# Shaping a nanobody against a Mesorhizobium DUF3303 protein

The target was a DUF3303 domain-containing protein from Mesorhizobium, possibly a single domain of it.

Target sequence: MLFFVIEDFRGCDRKEIYRRFRDRGRLKPDQLIVHHSWIAGDMSRCFLLVEADDVTLLQRWVIEWADLVEFEIVPVATSKDMVAALAGHL

Starting nanobody (VHH): QVQLVESGGGSVQAGGSLRLSCAASGYTFSDMKIAWFRQAPGKGDERVAVIVIRNGRTNYADSVKGRFTISQDNAKNTVYLQMNSLKPEDTALYYCASKSLLSLTRLYSNWGQGTQVTVSS

In silico complex, binder last:
Amino acid sequence: MLFFVIEDFRGCDRKEIYRRFRDRGRLKPDQLIVHHSWIAGDMSRCFLLVEADDVTLLQRWVIEWADLVEFEIVPVATSKDMVAALAGHL
Amino acid sequence: QVQLVESGGGSVQAGGSLRLSCAASGYTFSDMKIAWFRQAPGKGDERVAVIVIRNGRTNYADSVKGRFTISQDNAKNTVYLQMNSLKPEDTALYYCASKSLLSLTRLYSNWGQGTQVTVSS
């Protein structure tokens, strides 16, 4: 299952975010797959496409960062797959 | 329905201390992230402190580091903000907010009404 994750660093200690990542890595379960990661051009946010079999893998990741980062987690499907799922209902 | 009630605001002289309380009801406390915000006249909202209840991790705005301490009493479902060495620029409406760690949005879902803190010279 695919998720679009927004990490919002505005109003957060960005130096501490960098230090934790440098020293301890992403701190995610191995089963949580990061397909892509983008940093906003002003470095205010990170955008990730991730895959997990269930949402509890996301919870295990979020809890390691929730003191530093505001998260938004959006379940997603590709536009192609969404259109295919709605076939005959439009 | 989750409710948050702040208390402990008031007036103090510069250099003084206050302790704010944020009492929570109607939800699973251990799965929450709770933050204190403040709104000063002519300024936007500032998140001054945050606590992740399940693991006790905390973080602070640079403006209050070393002076403010956020803590929790899980038996009372209450979060505290100990404010020491208060300055006139700490004058603001202080309010607490909560969200689930597995929230689909970055918005805090529950907000208290706020408690006024006034620091005089």

The starting design had no reliably modelled position on the target. All structures and binding outcomes here were computed, and none was tested experimentally. Residues are numbered sequentially along each chain, without an antibody numbering scheme. Every swap was in the binder, and each mutant was made from and compared with the incumbent, the best design up to that point.

## CDR2 and CDR3

R57E/L102N was predicted to bind worse than the start. It reversed a charge in CDR2 and made a greasy CDR3 side chain polar. Neither design docked convincingly, so contacts could not explain the difference.

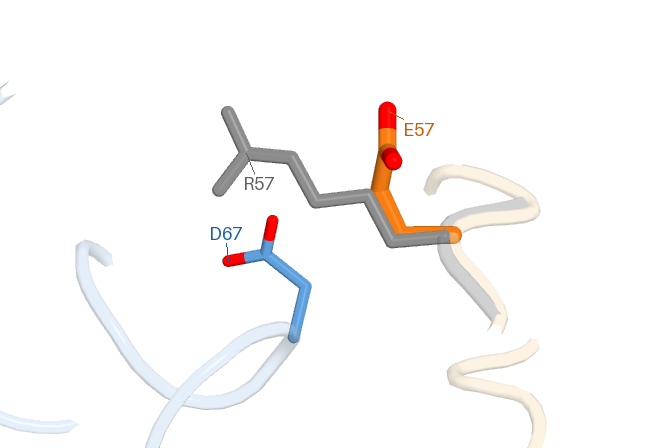
R57E near target D67, with the old binder laid onto the new pose, the old side chain gray, the new one orange and target residues blue. Throughout, dashed lines are the polar contacts of just the one model drawn; the discussion ignores those that don't recur across predictions.

N59Y/L104F gave a predicted gain and became the incumbent. A defined pose emerged, with binder Y59 against the target's G11, C12 and D13 loop. Binder F104 nestled among target V55, L58, Q59, V62 and I73, forming a backbone-to-backbone hydrogen bond with I73. The two rings plausibly anchored separate patches, though their contributions were not separated.

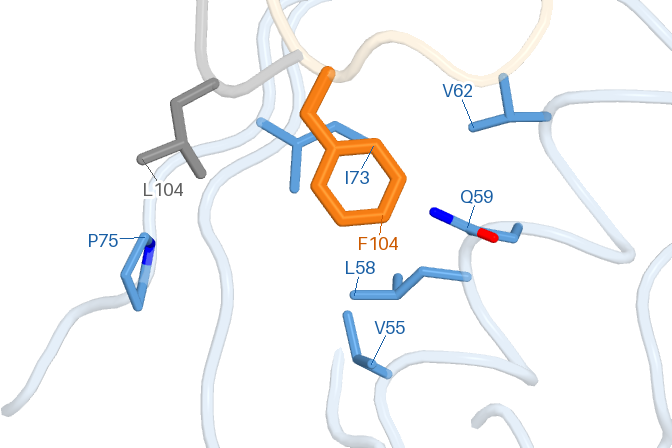
L104F among target V55, L58, Q59, V62, I73 and P75.

For L101F/L102K/R106K, the predicted effect was negative. In the incumbent, binder L101 touched target helix residues I63 and A66, and L102 touched I63. Binder R106 formed salt bridges with target D8 and E72 and a backbone hydrogen bond with F71. The mutant had no dependable pose, leaving the responsible swap unclear.

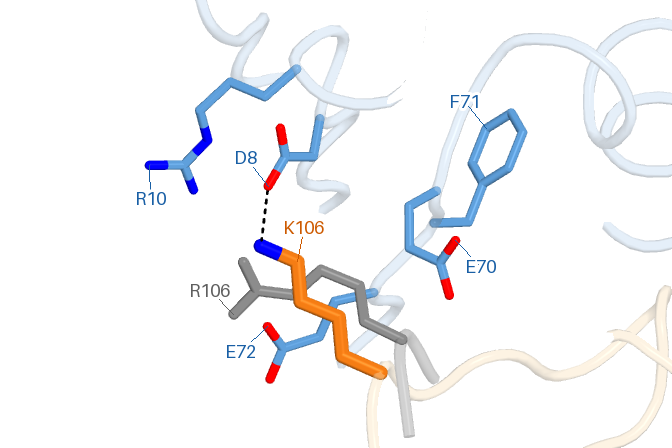
R106K beside target D8, R10, E70, F71 and E72.

R54I/L101F was predicted to be deleterious, and its pose was uncertain. Binder R54 had only grazed target I63, whereas L101 had rested on I63 and A66. L101F was shared with the previous mutant, suggesting that a rigid ring fitted poorly against this helix.

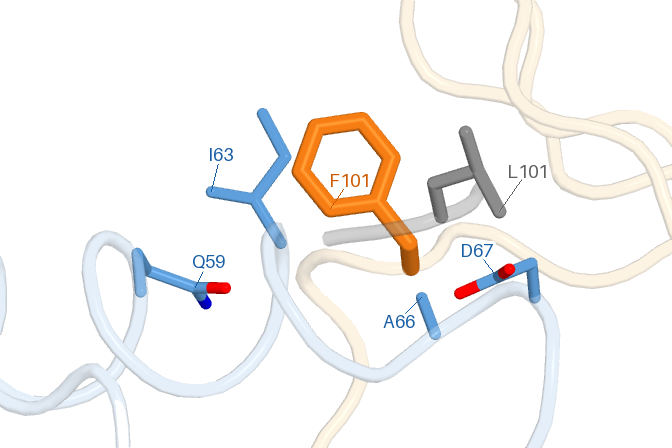
L101F near target Q59, I63, A66 and D67.

With R57L/T58S/R106K, the modelled interaction got stronger, and all three swaps were carried forward. Binder R57 had formed a salt bridge with target D67 but sat near the positive R20. Leucine lay against target E64 and D67 instead, perhaps relieving that repulsion, while binder S58 just reached D67. Binder K106 kept the bonds to target D8 and F71 but lost E72. Binder K33 and V52 also settled onto target A66, so no single swap could take the credit.

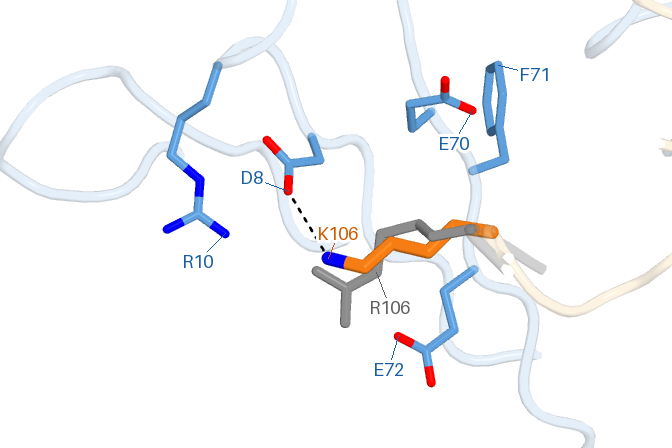
R106K with target D8, R10, E70, F71 and E72.

## The helix face and the strand edge

L57F/L101K produced a large predicted loss and no trustworthy pose. Binder L57 had covered target E64 and D67, while L101 touched A66 and hydrogen-bonded to Q59 through its backbone. Extra bulk at 57 or a charge against the small, nonpolar A66 could have been responsible.

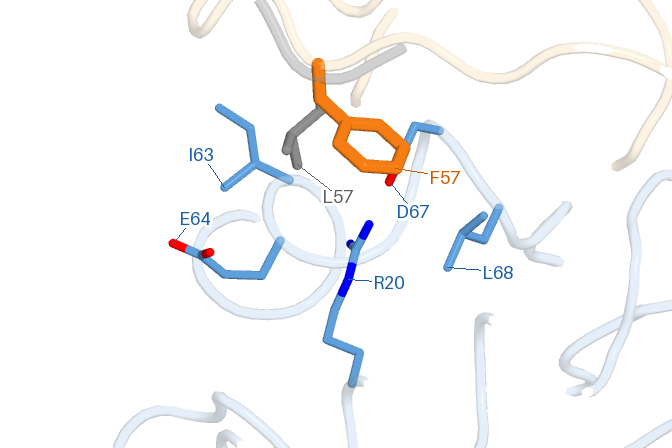
L57F near target R20, I63, E64, D67 and L68, with the mutant laid onto the earlier pose.

S58K/T105Y was predicted to bind much worse. Binder S58 and T105 had merely brushed target D67 and F71, respectively, and the mutant could not be placed with confidence. Such light contacts did not explain the drop, though both replacements were considerably larger.

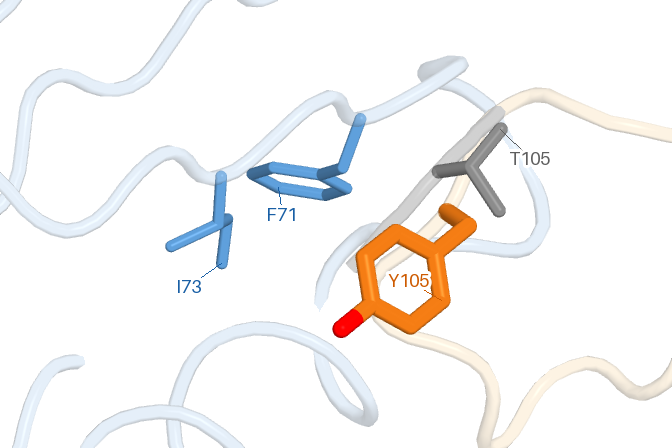
T105Y beside target F71 and I73.

R54I/L102K was predicted to be beneficial and became the incumbent. Binder I54 leaned on target I63 as arginine had, now pairing two hydrophobic side chains. Binder K102 made less contact with target Q59 than leucine had, so the gain had no obvious source in added contacts. Both swaps had appeared earlier alongside L101F, which deepened the suspicion on that phenylalanine, although the background had since changed.

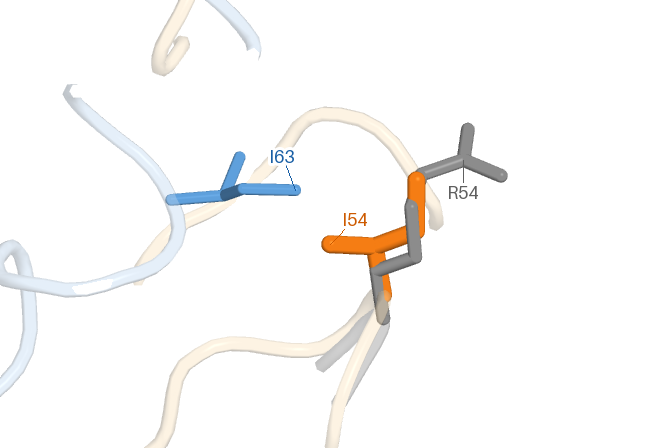
R54I next to target I63.

## Positions 59 and 104 and their neighbours

Y59F/T105L made the modelled interaction far weaker and left the pose unresolved. Binder Y59 had lain against target C12, D67 and L68 and hydrogen-bonded to the D13 backbone. Phenylalanine lacks the hydroxyl that probably made that bond. However, this mutant also enlarged binder T105, which had only skimmed target F71, so the cause stayed ambiguous.

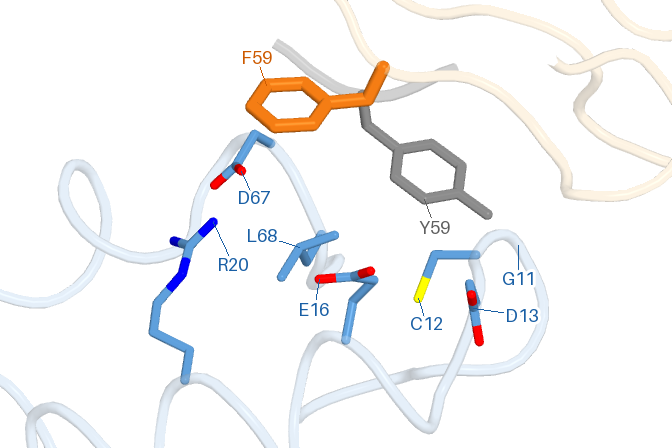
Y59F amid target G11, C12, D13, E16, R20, D67 and L68.

For K102V/F104Y, the predicted effect was strongly negative. Binder V102 touched more than lysine had, reaching target Q59, V62 and I73. But where binder F104 had contacted target F3, I73 and P75, tyrosine retained only P75. The backbone bond to I73 passed to binder S103, and K106 lost its bond to target F71. A hydroxyl in this nonpolar patch may have displaced the loop.

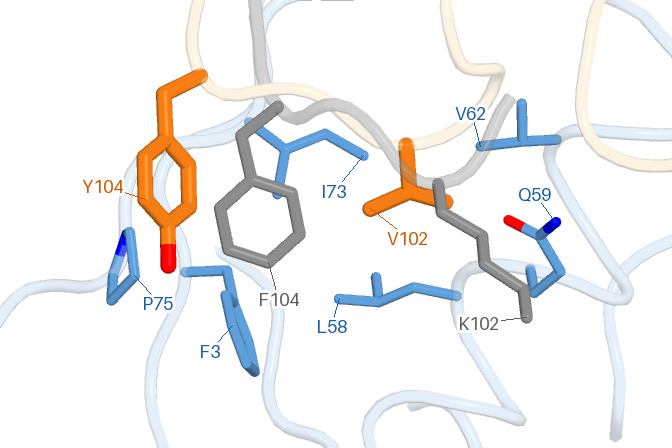
F104Y and K102V with target F3, L58, Q59, V62, I73 and P75.

Y59N/F104L, which restored both starting residues, gave a predicted loss. Binder N59 hydrogen-bonded to target D67 but gave up C12 and the D13 backbone. Binder L104 held on to target I73 and P75 yet no longer reached F3. The smaller side chains apparently covered their patches less fully.

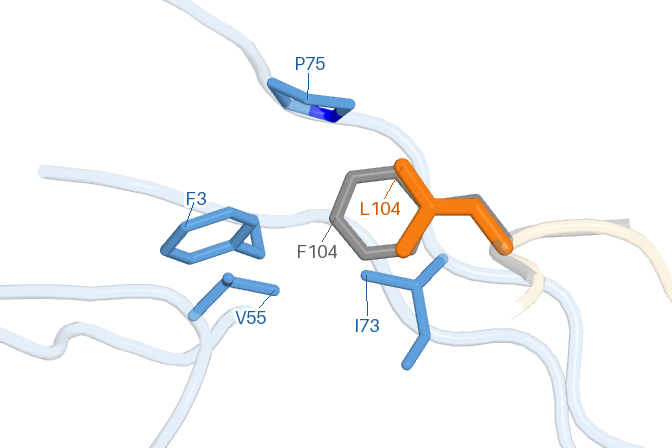
F104L near target F3, V55, I73 and P75.

L101M/K102S was predicted to bind worse. Binder M101 kept leucine's contact with target A66 and added I63 and a backbone hydrogen bond to Q59. Binder S102, like lysine, scarcely met Q59. The contacts did not account for this result.

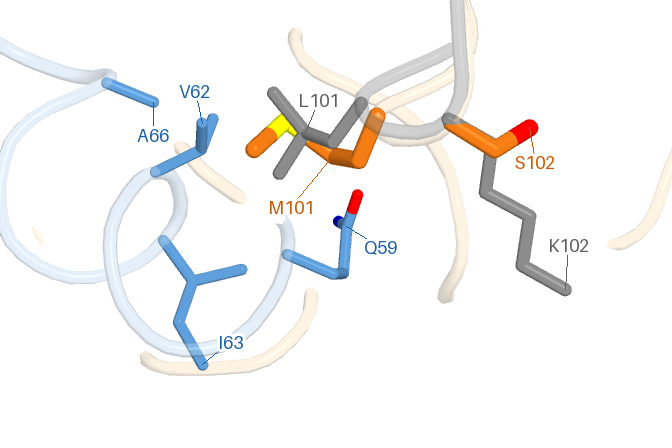
L101M and K102S along target Q59, V62, I63 and A66.

V50I/Y59R/Y108F was predicted to be highly deleterious. Binder R59 gained a salt bridge with target D67, but lost C12 and D13 and brought a positive charge near R20. Binder F108 could not make tyrosine's hydrogen bond to target E70, while position 50 stayed in only faint contact. Lost hydrogen bonds and repulsion may together have outweighed the new salt bridge.

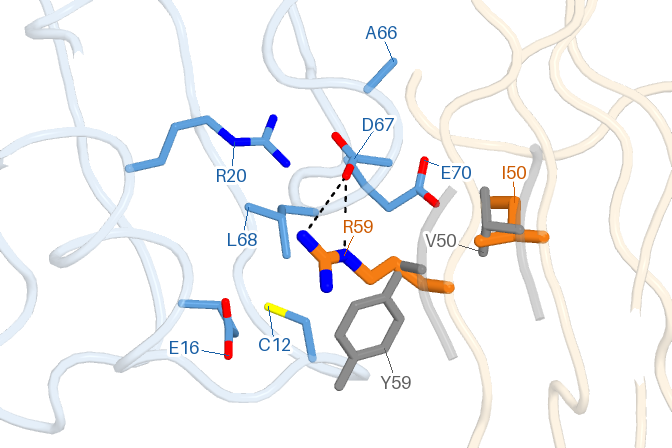
Y59R and V50I near target C12, E16, R20, A66, D67, L68 and E70.

## CDR1 and the surrounding loops

M32L/L107G had a positive predicted effect, and both swaps were kept. Neither old residue had touched the target consistently. Binder L32 still did not, and G107 only grazed target E70. Binder V50 closed onto target D67 and K106 onto D8, although K106 lost its backbone bond to F71. The benefit was probably indirect, perhaps through loop shape.

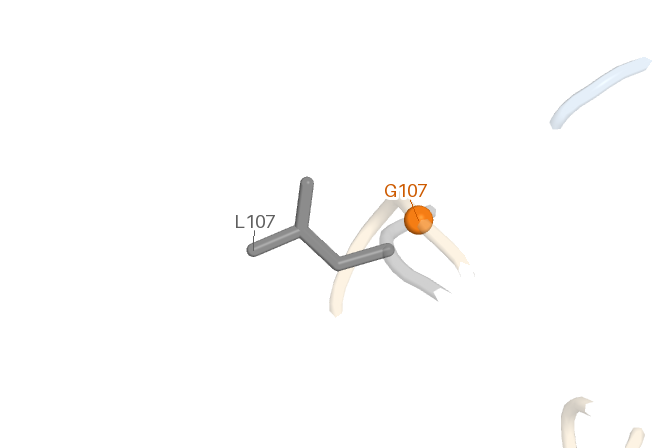
L107G, with no target residue close enough to be drawn.

K33Q/F104Y brought a steep predicted loss and no settled pose. Binder K33 had formed a salt bridge with target E70 and a hydrogen bond to the A66 backbone, and neutral glutamine could not supply that bridge. Binder F104 had sat against target F3, V55, I73 and P75. Tyrosine there had again accompanied a large drop, though never as the only swap.

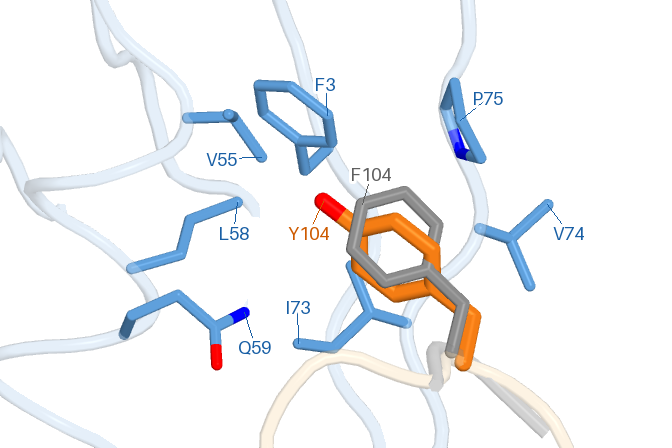
F104Y among target F3, V55, L58, Q59, I73, V74 and P75, with the mutant laid onto the earlier pose.

With S58I/L101M, the modelled interaction got weaker, and the incumbent stayed. Binder I58 touched target D67 as lightly as serine had. Binder M101 kept target A66 but lost leucine's V62 contact and backbone bond to Q59. Methionine had made that bond in an earlier mutant, so its loss could not simply be blamed on the side chain.

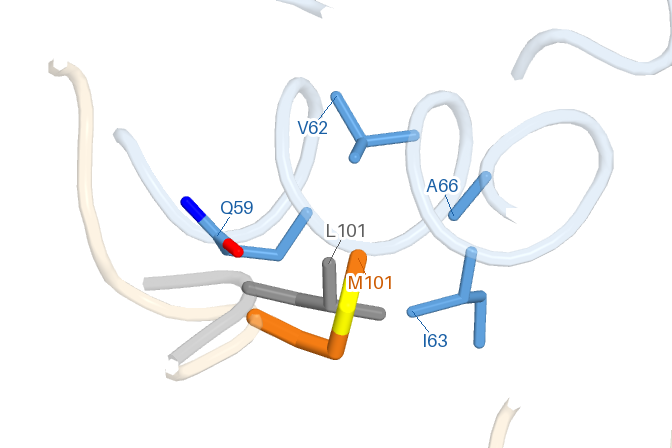
L101M beside target Q59, V62, I63 and A66.

## What the target wants from a binder

The best design carried M32L/R54I/R57L/T58S/N59Y/L102K/L104F/R106K/L107G. It had a confidently modelled interface and was predicted to bind far better than the start.

Final nanobody: QVQLVESGGGSVQAGGSLRLSCAASGYTFSDLKIAWFRQAPGKGDERVAVIVIINGLSYYADSVKGRFTISQDNAKNTVYLQMNSLKPEDTALYYCASKSLKSFTKGYSNWGQGTQVTVSS

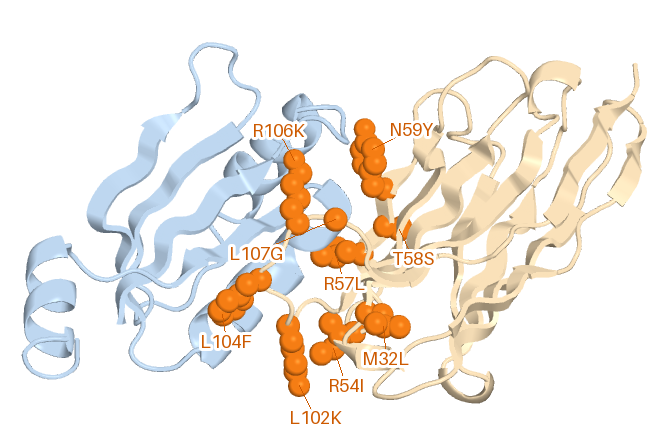
The whole final complex, with the target pale blue, the binder pale orange and side chains that differ from the start as orange spheres.

The predictions favored two aromatic anchors on the binder. Phenylalanine at 104 covered target F3, V55, I73 and P75 while its backbone paired with I73. Tyrosine at 59 spanned target C12, D67 and L68 and bonded to the D13 backbone.

Along the target helix from Q59 to D67, they favored aliphatic side chains: binder V50, V52, I54, L57 and L101. Positive charges met the target's acidic groups, with binder K33 and framework R47 at E70, and K106 at D8 despite the nearby R10.

Since swaps always came in groups, the cautions are inferences. The predictions argued against tyrosine or leucine at binder 104, replacing Y59 or L101, neutralizing K33, enlarging positions 58 and 105, and placing positive charge near target R20.